Researcher: What stands out on this target, the bacterial urease accessory protein UreE, is a histidine on the outside of a helix, with a second histidine one turn further along. A strand and a loop carrying an arginine sit beside them. I want a nanobody to cover that patch. Here are the sequences, each numbered straight along the chain as shown, not by an antibody scheme.

Target, UreE: MVILTTRAEPGSSDARSLIDLSMTAEQREKARQLVEMADGHTLRLHLPRGSVLRPGDVLLSDTGEPVARIRAEPEPVYTLRADDPFALLRAAYHLGNRHVAMELAPDYLRIKPDHVLAHLIGHLGGLRIIDESAAFVPEKGAYMAHHYAH
Starting nanobody: QVQLVESGGGPVEAGGSLRLSCAASGRKEIIFLMAWFRQAPGKEREFLSVLNLLDGSTSIADSVKGRFTMSRDPAKITVYLQMNGLKPEDTAVYYCAASNIFNEDGLYIPEGYEDWGQGTQVTVSS

Co-folded model of the target and the binder:
Amino acid sequence: MVILTTRAEPGSSDARSLIDLSMTAEQREKARQLVEMADGHTLRLHLPRGSVLRPGDVLLSDTGEPVARIRAEPEPVYTLRADDPFALLRAAYHLGNRHVAMELAPDYLRIKPDHVLAHLIGHLGGLRIIDESAAFVPEKGAYMAHHYAH
Amino acid sequence: QVQLVESGGGPVEAGGSLRLSCAASGRKEIIFLMAWFRQAPGKEREFLSVLNLLDGSTSIADSVKGRFTMSRDPAKITVYLQMNGLKPEDTAVYYCAASNIFNEDGLYIPEGYEDWGQGTQVTVSS
């Protein structure tokens, strides 16, 4: 069984045959897990606790060999759009205040589907919600505050 | 774009009842509001009722309160207008409208709605 323990430095990947690991946002938060591939192979992820995998990450074996590349698995999302960019800004503030995991982009926001949040978003006004399947890459946030040492 | 199809219109005698329905289909955009308007010949479109699809709340115009009620089918995006005690002055084309943007200032005016049905004729004879 191949054990993946670190990720490659950005820009250091070689032209090789890598295994694509297609994972949802929730799956990418599990730094230690077994992953079963479509071809029946199993990989062990054993990265440092608290690691969050990012799409495009290249994972290295315990001997330093590049083995796998992380991809975002399309999953159910609400994509928020607005004609007025200020509506998106207001939505990001109110959803952020509720600690909602959220993907940020200049012209959209993305969250996991939640009918209570849909009700809130409707009352903010000026927002459209698109119920679709797409990659979900939420903004990394407060977890960095938990990692600093003395 | 959302497609709206009204049905249930037609001739009716004064004092009678009709139930209009409007079915929404189309894009994956969540619809926040569905509303009924009507337009009599030579007049502007008149707001009748609106339903918020997220919380189920409704508002109805004072001119038809007590006679008209709006409801929905929870299994699909379909709304109804139950019209009782119909009068000749209710003769109009009845339109279904929908918005995928909630705008509290636009609830009661046609400009608040992006998508419209083709309309269904209601004709009330004396």

Modeller: Those histidines are the target's H119 and H123. In the starting model, the binder's CDR2 reaches them: L54 packs against the target's A118 and H119, and D55 hydrogen-bonds to H119. CDR1 lies along the target's strand, where the backbones of K28 and I30 hydrogen-bond to D131 and I129, while F32 covers G122 and I129. In CDR3, N100 and I101 lie against the target's R128, and F102 against G122. Everything I tell you here, structures and outcomes alike, is computed; none of it has been measured.

Researcher: Start with CDR2, then. The first step is L54F, replacing the leucine that packs on the target's A118 and H119. Would swapping the current lead for this variant improve predicted binding?

Modeller: No, a setback is predicted. The model can't settle on a placement for F54, so there are no new contacts to read. Phenylalanine is bulkier than leucine, and it may simply fit less well beside the helix. The start remains the current lead.

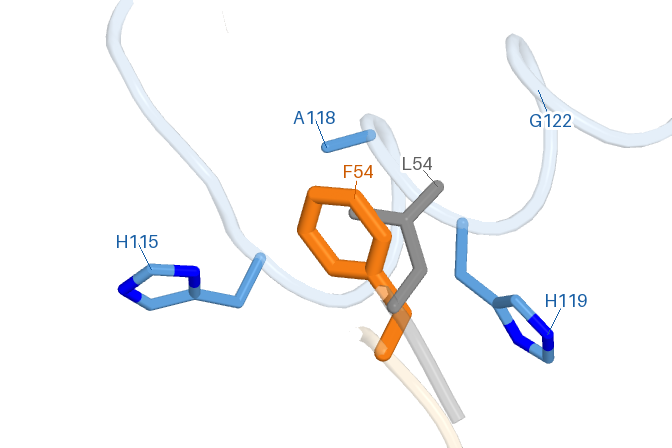
L54F in CDR2, with the old side chain in gray, the new one in orange and the target's H115, A118, H119 and G122 in blue. Throughout, dashed lines are the polar contacts of just the one model drawn; the discussion ignores those that don't recur across predictions.

Researcher: Next, the same L54F comes with E29V. E29 is in CDR1 and packs on the target's I130. Quick sanity check on the pair: gain, loss or wash?

Modeller: Loss, by prediction. V29 makes only light contact with the target's I129 and I130. F54 does find A118 and H119 this time, but the binder's D55 no longer packs on H119. That lost contact may contribute, though the step can't say which change is responsible. The start stays in place.

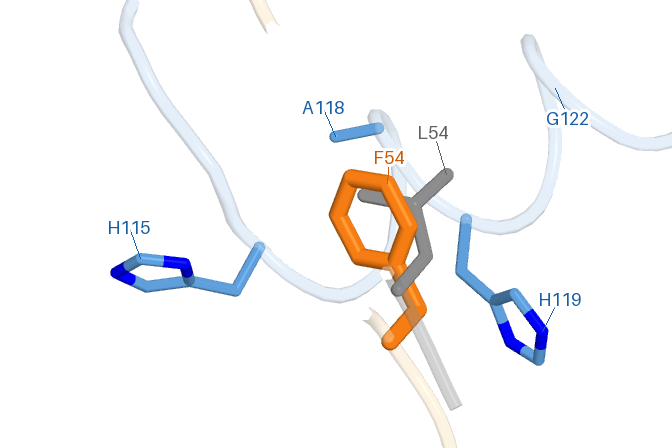
L54F from the step that pairs it with E29V, near the target's H115, A118, H119 and G122.

Researcher: Now F32Y with N100V. F32 sits in CDR1 against the target's G122 and I129; N100 is in CDR3 against R128. Is predicted binding worse or better?

Modeller: Neither; it's predicted to be about unchanged. Y32 and V100 keep the contacts of the residues they replace. Elsewhere, the binder's F102 picks up the target's H123 while D55 loses its packing on H119. Tyrosine keeps the aromatic ring, which probably explains why the contacts at 32 survive. No change is carried forward.

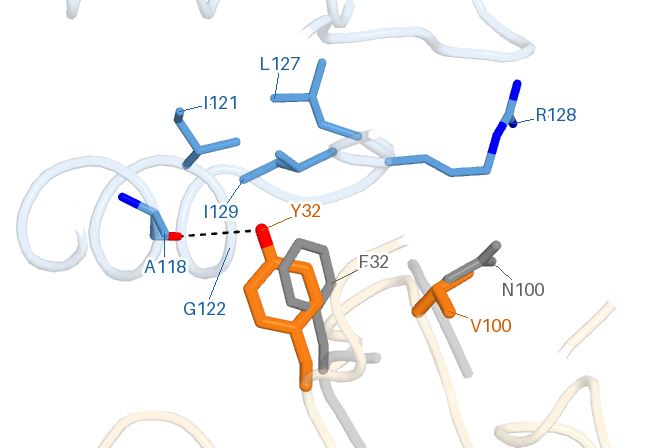
F32Y and N100V, with the target's A118, I121, G122, L127, R128 and I129.

Researcher: F102Y, on its own. F102 is in CDR3 and packs on the target's G122. Where does the variant stand relative to the current lead?

Modeller: Level with it, as far as the model can tell. Y102 touches the target's G122, G125 and G126, all lightly. An aromatic ring is still there, so the added hydroxyl seems to matter little. The start is still the lead.

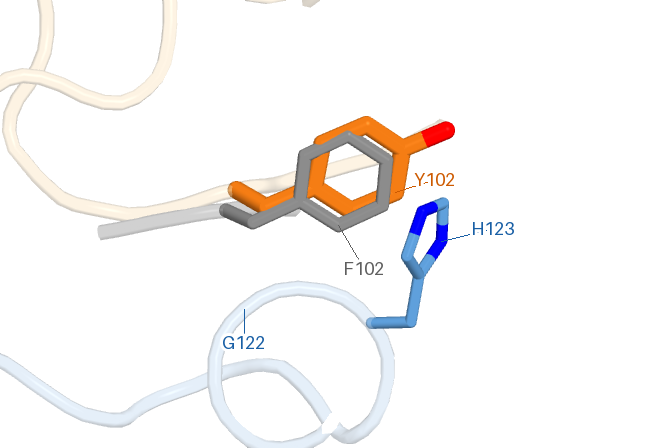
F102Y in CDR3, beside the target's G122 and H123.

Researcher: Then F32N together with D55E. F32 covers the target's G122 and I129, and D55 both hydrogen-bonds to H119 and packs on it. Is the pair expected to be affinity-enhancing or affinity-reducing?

Modeller: Expected to be reducing, and by a large margin. Neither new side chain gets a reliable placement. Asparagine is small and polar, so it probably can't replace the greasy ring against I129. Glutamate keeps the charge of aspartate but is longer. The two changes came together, so the blame can't be divided. Neither is kept.

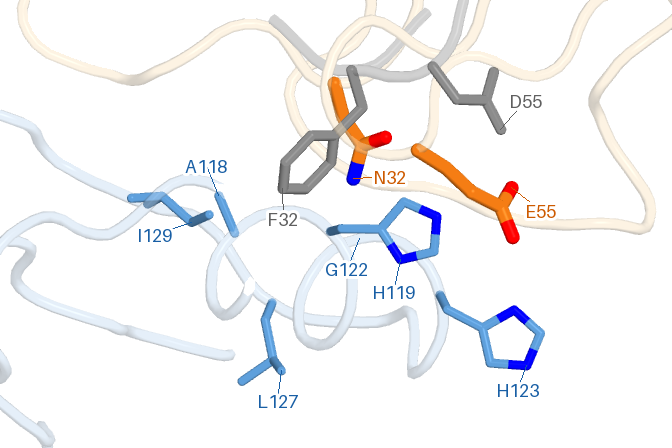
F32N and D55E, with the target's A118, H119, G122, H123, L127 and I129.

Researcher: Back to 54, this time with L54R alone, so an arginine takes over from the leucine on the target's A118 and H119. I only have budget for variants that improve binding. Does it qualify?

Modeller: It doesn't; predicted binding goes down sharply. R54 has no dependable position in the model. A long, charged side chain is likely a poor substitute for a greasy one against A118. The start holds.

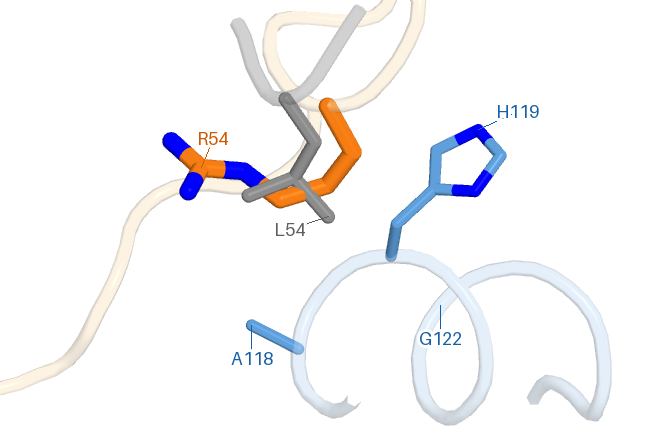
L54R in CDR2, near the target's A118, H119 and G122.

Researcher: The next step joins F32R to L54V. The old residues are the same two: F32 on the target's G122 and I129, L54 on A118 and H119. Would this pair improve on the current lead?

Modeller: No, the prediction is a severe setback. Again neither replacement is placed with confidence. Putting a charge where F32 met I129 is the likelier problem, but valine is also smaller than leucine, and nothing here separates the two. Both changes are dropped.

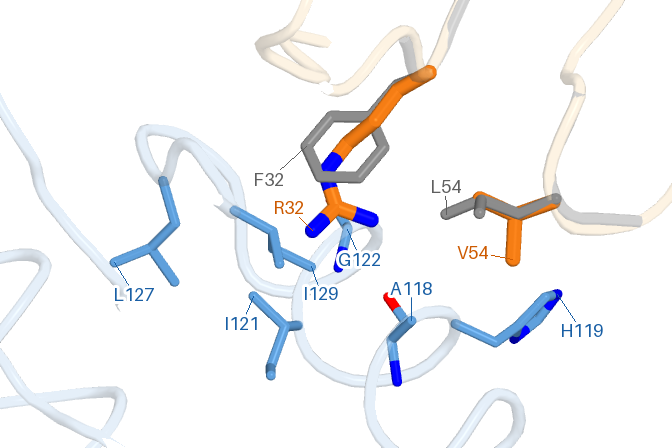
F32R and L54V laid onto the earlier design's pose, with the target's A118, H119, I121, G122, L127 and I129.

Researcher: N52D, then. N52 is in CDR2 and has no steady contact with the target. Gain, loss or wash?

Modeller: Gain, a plain one, by prediction. D52 hydrogen-bonds to the target's H123. Around it, the binder's F102 also packs on H123, K28 reaches I130, and L54 trades A118 for G122. An acidic side chain suits a histidine, which can carry a positive charge, so the new bond is a reasonable explanation. N52D is carried forward, and the start with D52 becomes the current lead.

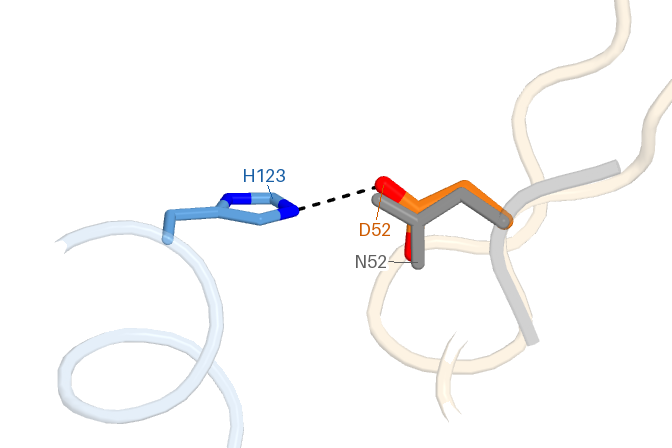
N52D in CDR2, facing the target's H123.

Researcher: On top of D52, the next step makes two CDR3 changes, N100T and E104K. N100 packs on the target's R128; E104 has no steady contact. Is predicted binding worse or better?

Modeller: Better, again plainly. T100 touches the target's L127 and R128 only lightly, and K104 still has no steady contact. What appears is a salt bridge between the binder's unchanged E114 and the target's R128. Those opposite charges may account for the gain, but the step doesn't show which change matters, or whether both do. Both are carried forward, so the current lead now has D52, T100 and K104.

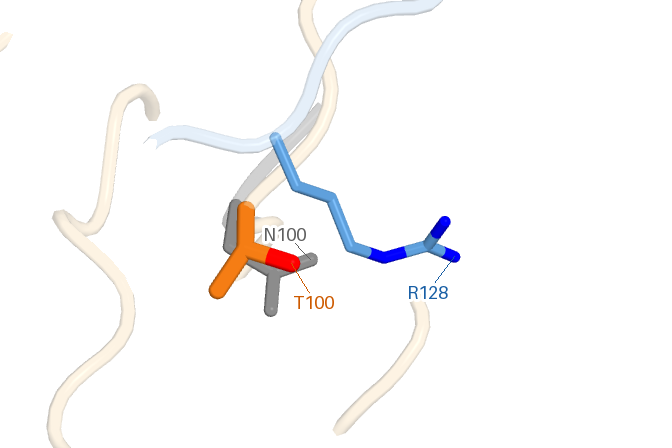
N100T from the step that pairs it with E104K, beside the target's R128.

Researcher: With that lead, E29V and L54F come round again as a pair. E29 now only grazes the target's I129 and I130, while L54 packs on H119, G122 and H123. Where does the variant stand?

Modeller: Behind the current lead, according to the model. V29 lightly touches the target's R128, I129 and I130. F54 shifts to H115, A118 and H119, giving up G122 and H123, and the salt bridge from the binder's E114 to R128 is gone. Losing that charge pair could well hurt, though neither change can be singled out. The lead is unchanged.

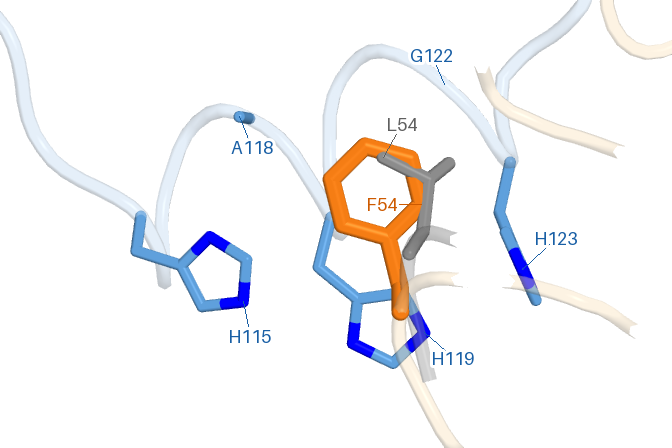
L54F from its second pairing with E29V, with the target's H115, A118, H119, G122 and H123.

Researcher: T100S with F102M. T100 lightly touches the target's L127 and R128; F102 packs on H123. Enhancing or reducing?

Modeller: Expected to be neither. S100 keeps the same light touches, and M102 packs on the target's G122 and H123. The binder's E29 gains a salt bridge with R128, while L54 lets go of H123. Methionine is also large and greasy, which may be why it can stand in for the ring. The lead keeps T100 and F102.

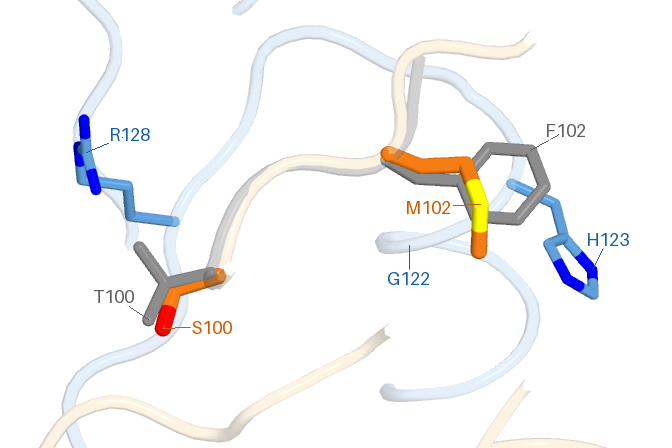
F102M and T100S in CDR3, with the target's G122, H123 and R128.

Researcher: I30L plus L54I. I30 packs on the target's Y78 and I129, and its backbone hydrogen-bonds to I129; L54 packs on H119, G122 and H123. Does this pair qualify for my budget?

Modeller: It doesn't; predicted binding drops a long way. Neither side chain is placed reliably. Leucine and isoleucine are equally greasy and the same size, differing only in branching, so the contacts don't explain so large a loss. Nor can it be pinned on one position. The lead stands.

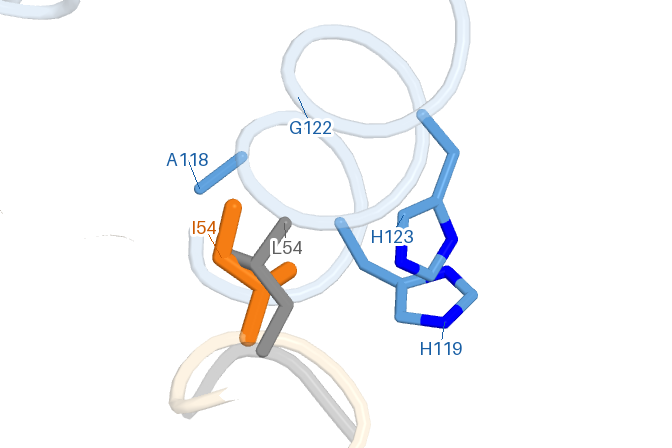
L54I from the step that pairs it with I30L, laid onto the earlier design's pose near the target's A118, H119, G122 and H123.

Researcher: L54F by itself, now in this lead, where L54 packs on the target's H119, G122 and H123. Would swapping it in improve matters?

Modeller: No, a setback is predicted. F54 packs on A118 and H119 but loses G122 and H123. The larger ring seems to sit less well here than leucine does. L54 stays.

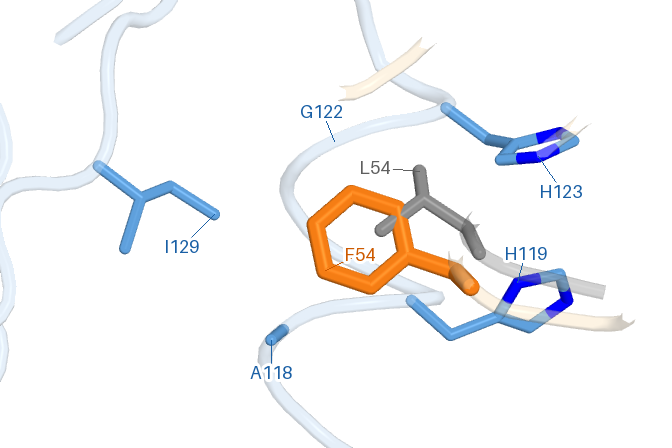
L54F alone in the later lead, with the target's A118, H119, G122, H123 and I129.

Researcher: K28N, in CDR1. K28 packs on the target's I130, and its backbone hydrogen-bonds to D131. Gain, loss or wash?

Modeller: Wash, by prediction. N28 loses the packing on I130 but keeps the bond to D131. That bond comes from the binder's backbone, so it needn't depend on the side chain. K28 remains in the lead.

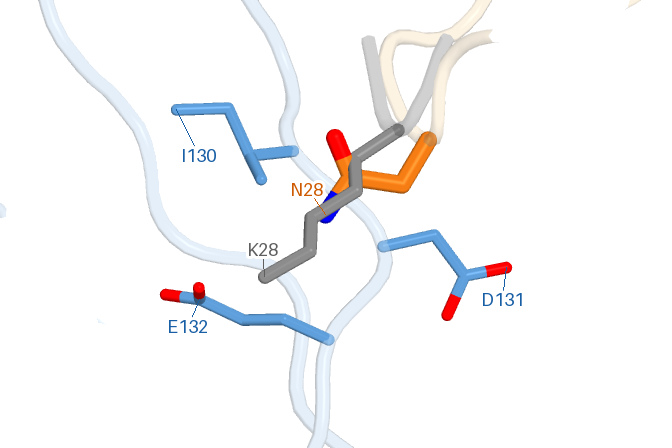
K28N in CDR1, beside the target's I130, D131 and E132.

Researcher: And F32Y alone, with F32 still packed on the target's G122 and I129. Worse or better?

Modeller: Worse, the model says. Y32 keeps both contacts and adds a hydrogen bond to the backbone of G122, yet the binder's L54 loses G122 and H123. The extra hydroxyl may cost more in neighbouring packing than its bond returns. F32 stays.

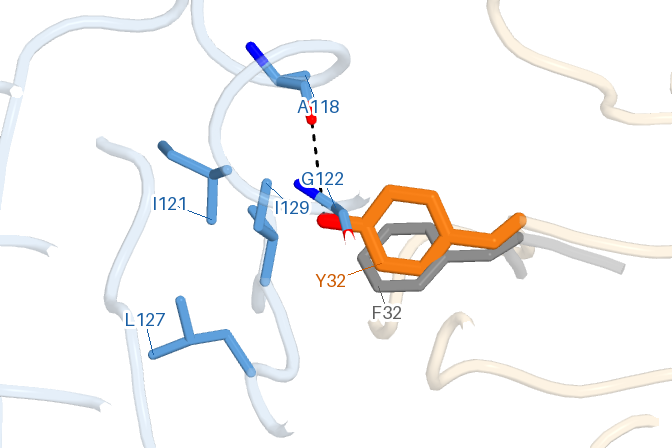
F32Y alone, with the target's A118, I121, G122, L127 and I129.

Researcher: So which design is best overall?

Modeller: The one carrying N52D, N100T and E104K, predicted to be far better than the start, with moderate confidence in its interface.

Final nanobody: QVQLVESGGGPVEAGGSLRLSCAASGRKEIIFLMAWFRQAPGKEREFLSVLDLLDGSTSIADSVKGRFTMSRDPAKITVYLQMNGLKPEDTAVYYCAASTIFNKDGLYIPEGYEDWGQGTQVTVSS

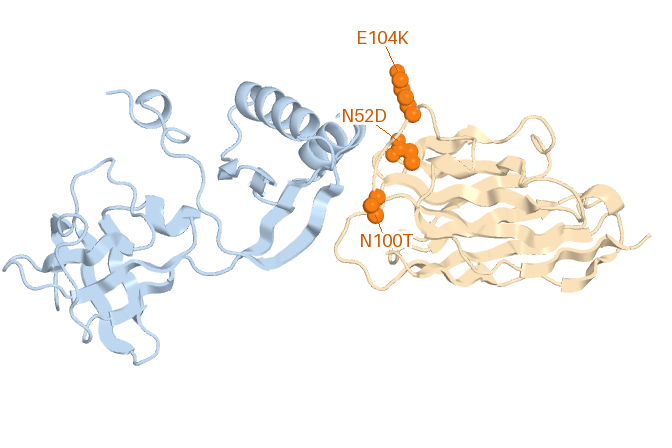
The whole final complex, target in pale blue and binder in pale orange, with the side chains that differ from the start as orange spheres.

Researcher: What does this target want from a binder, then?

Modeller: On the helix, the predictions favor an acid at 52 to meet the target's H123, and leucine at 54. Phenylalanine there is worse alone and arginine far worse; valine and isoleucine fell only alongside other changes, so they're less certain. D55 also lies by the histidines, but its one replacement, glutamate, was never tested alone.

At 32, keep a greasy aromatic ring against G122 and I129. Phenylalanine is the safer choice, since tyrosine came out level once, with N100V, and worse alone in the later lead. Avoid asparagine and arginine, with the caution that each arrived with a second change.

Along the strand, the backbones at 28 and 30 do much of the holding. The side chain at 28 looks flexible; I30 is best left alone, though its only test was a paired one.

In CDR3, 102 wants something large and greasy, and phenylalanine, tyrosine and methionine all look workable. Position 100 tolerates small side chains, and threonine with K104 is the favored combination. Keep E114 as the acidic partner for the target's R128, and I101 packed nearby, though neither was varied.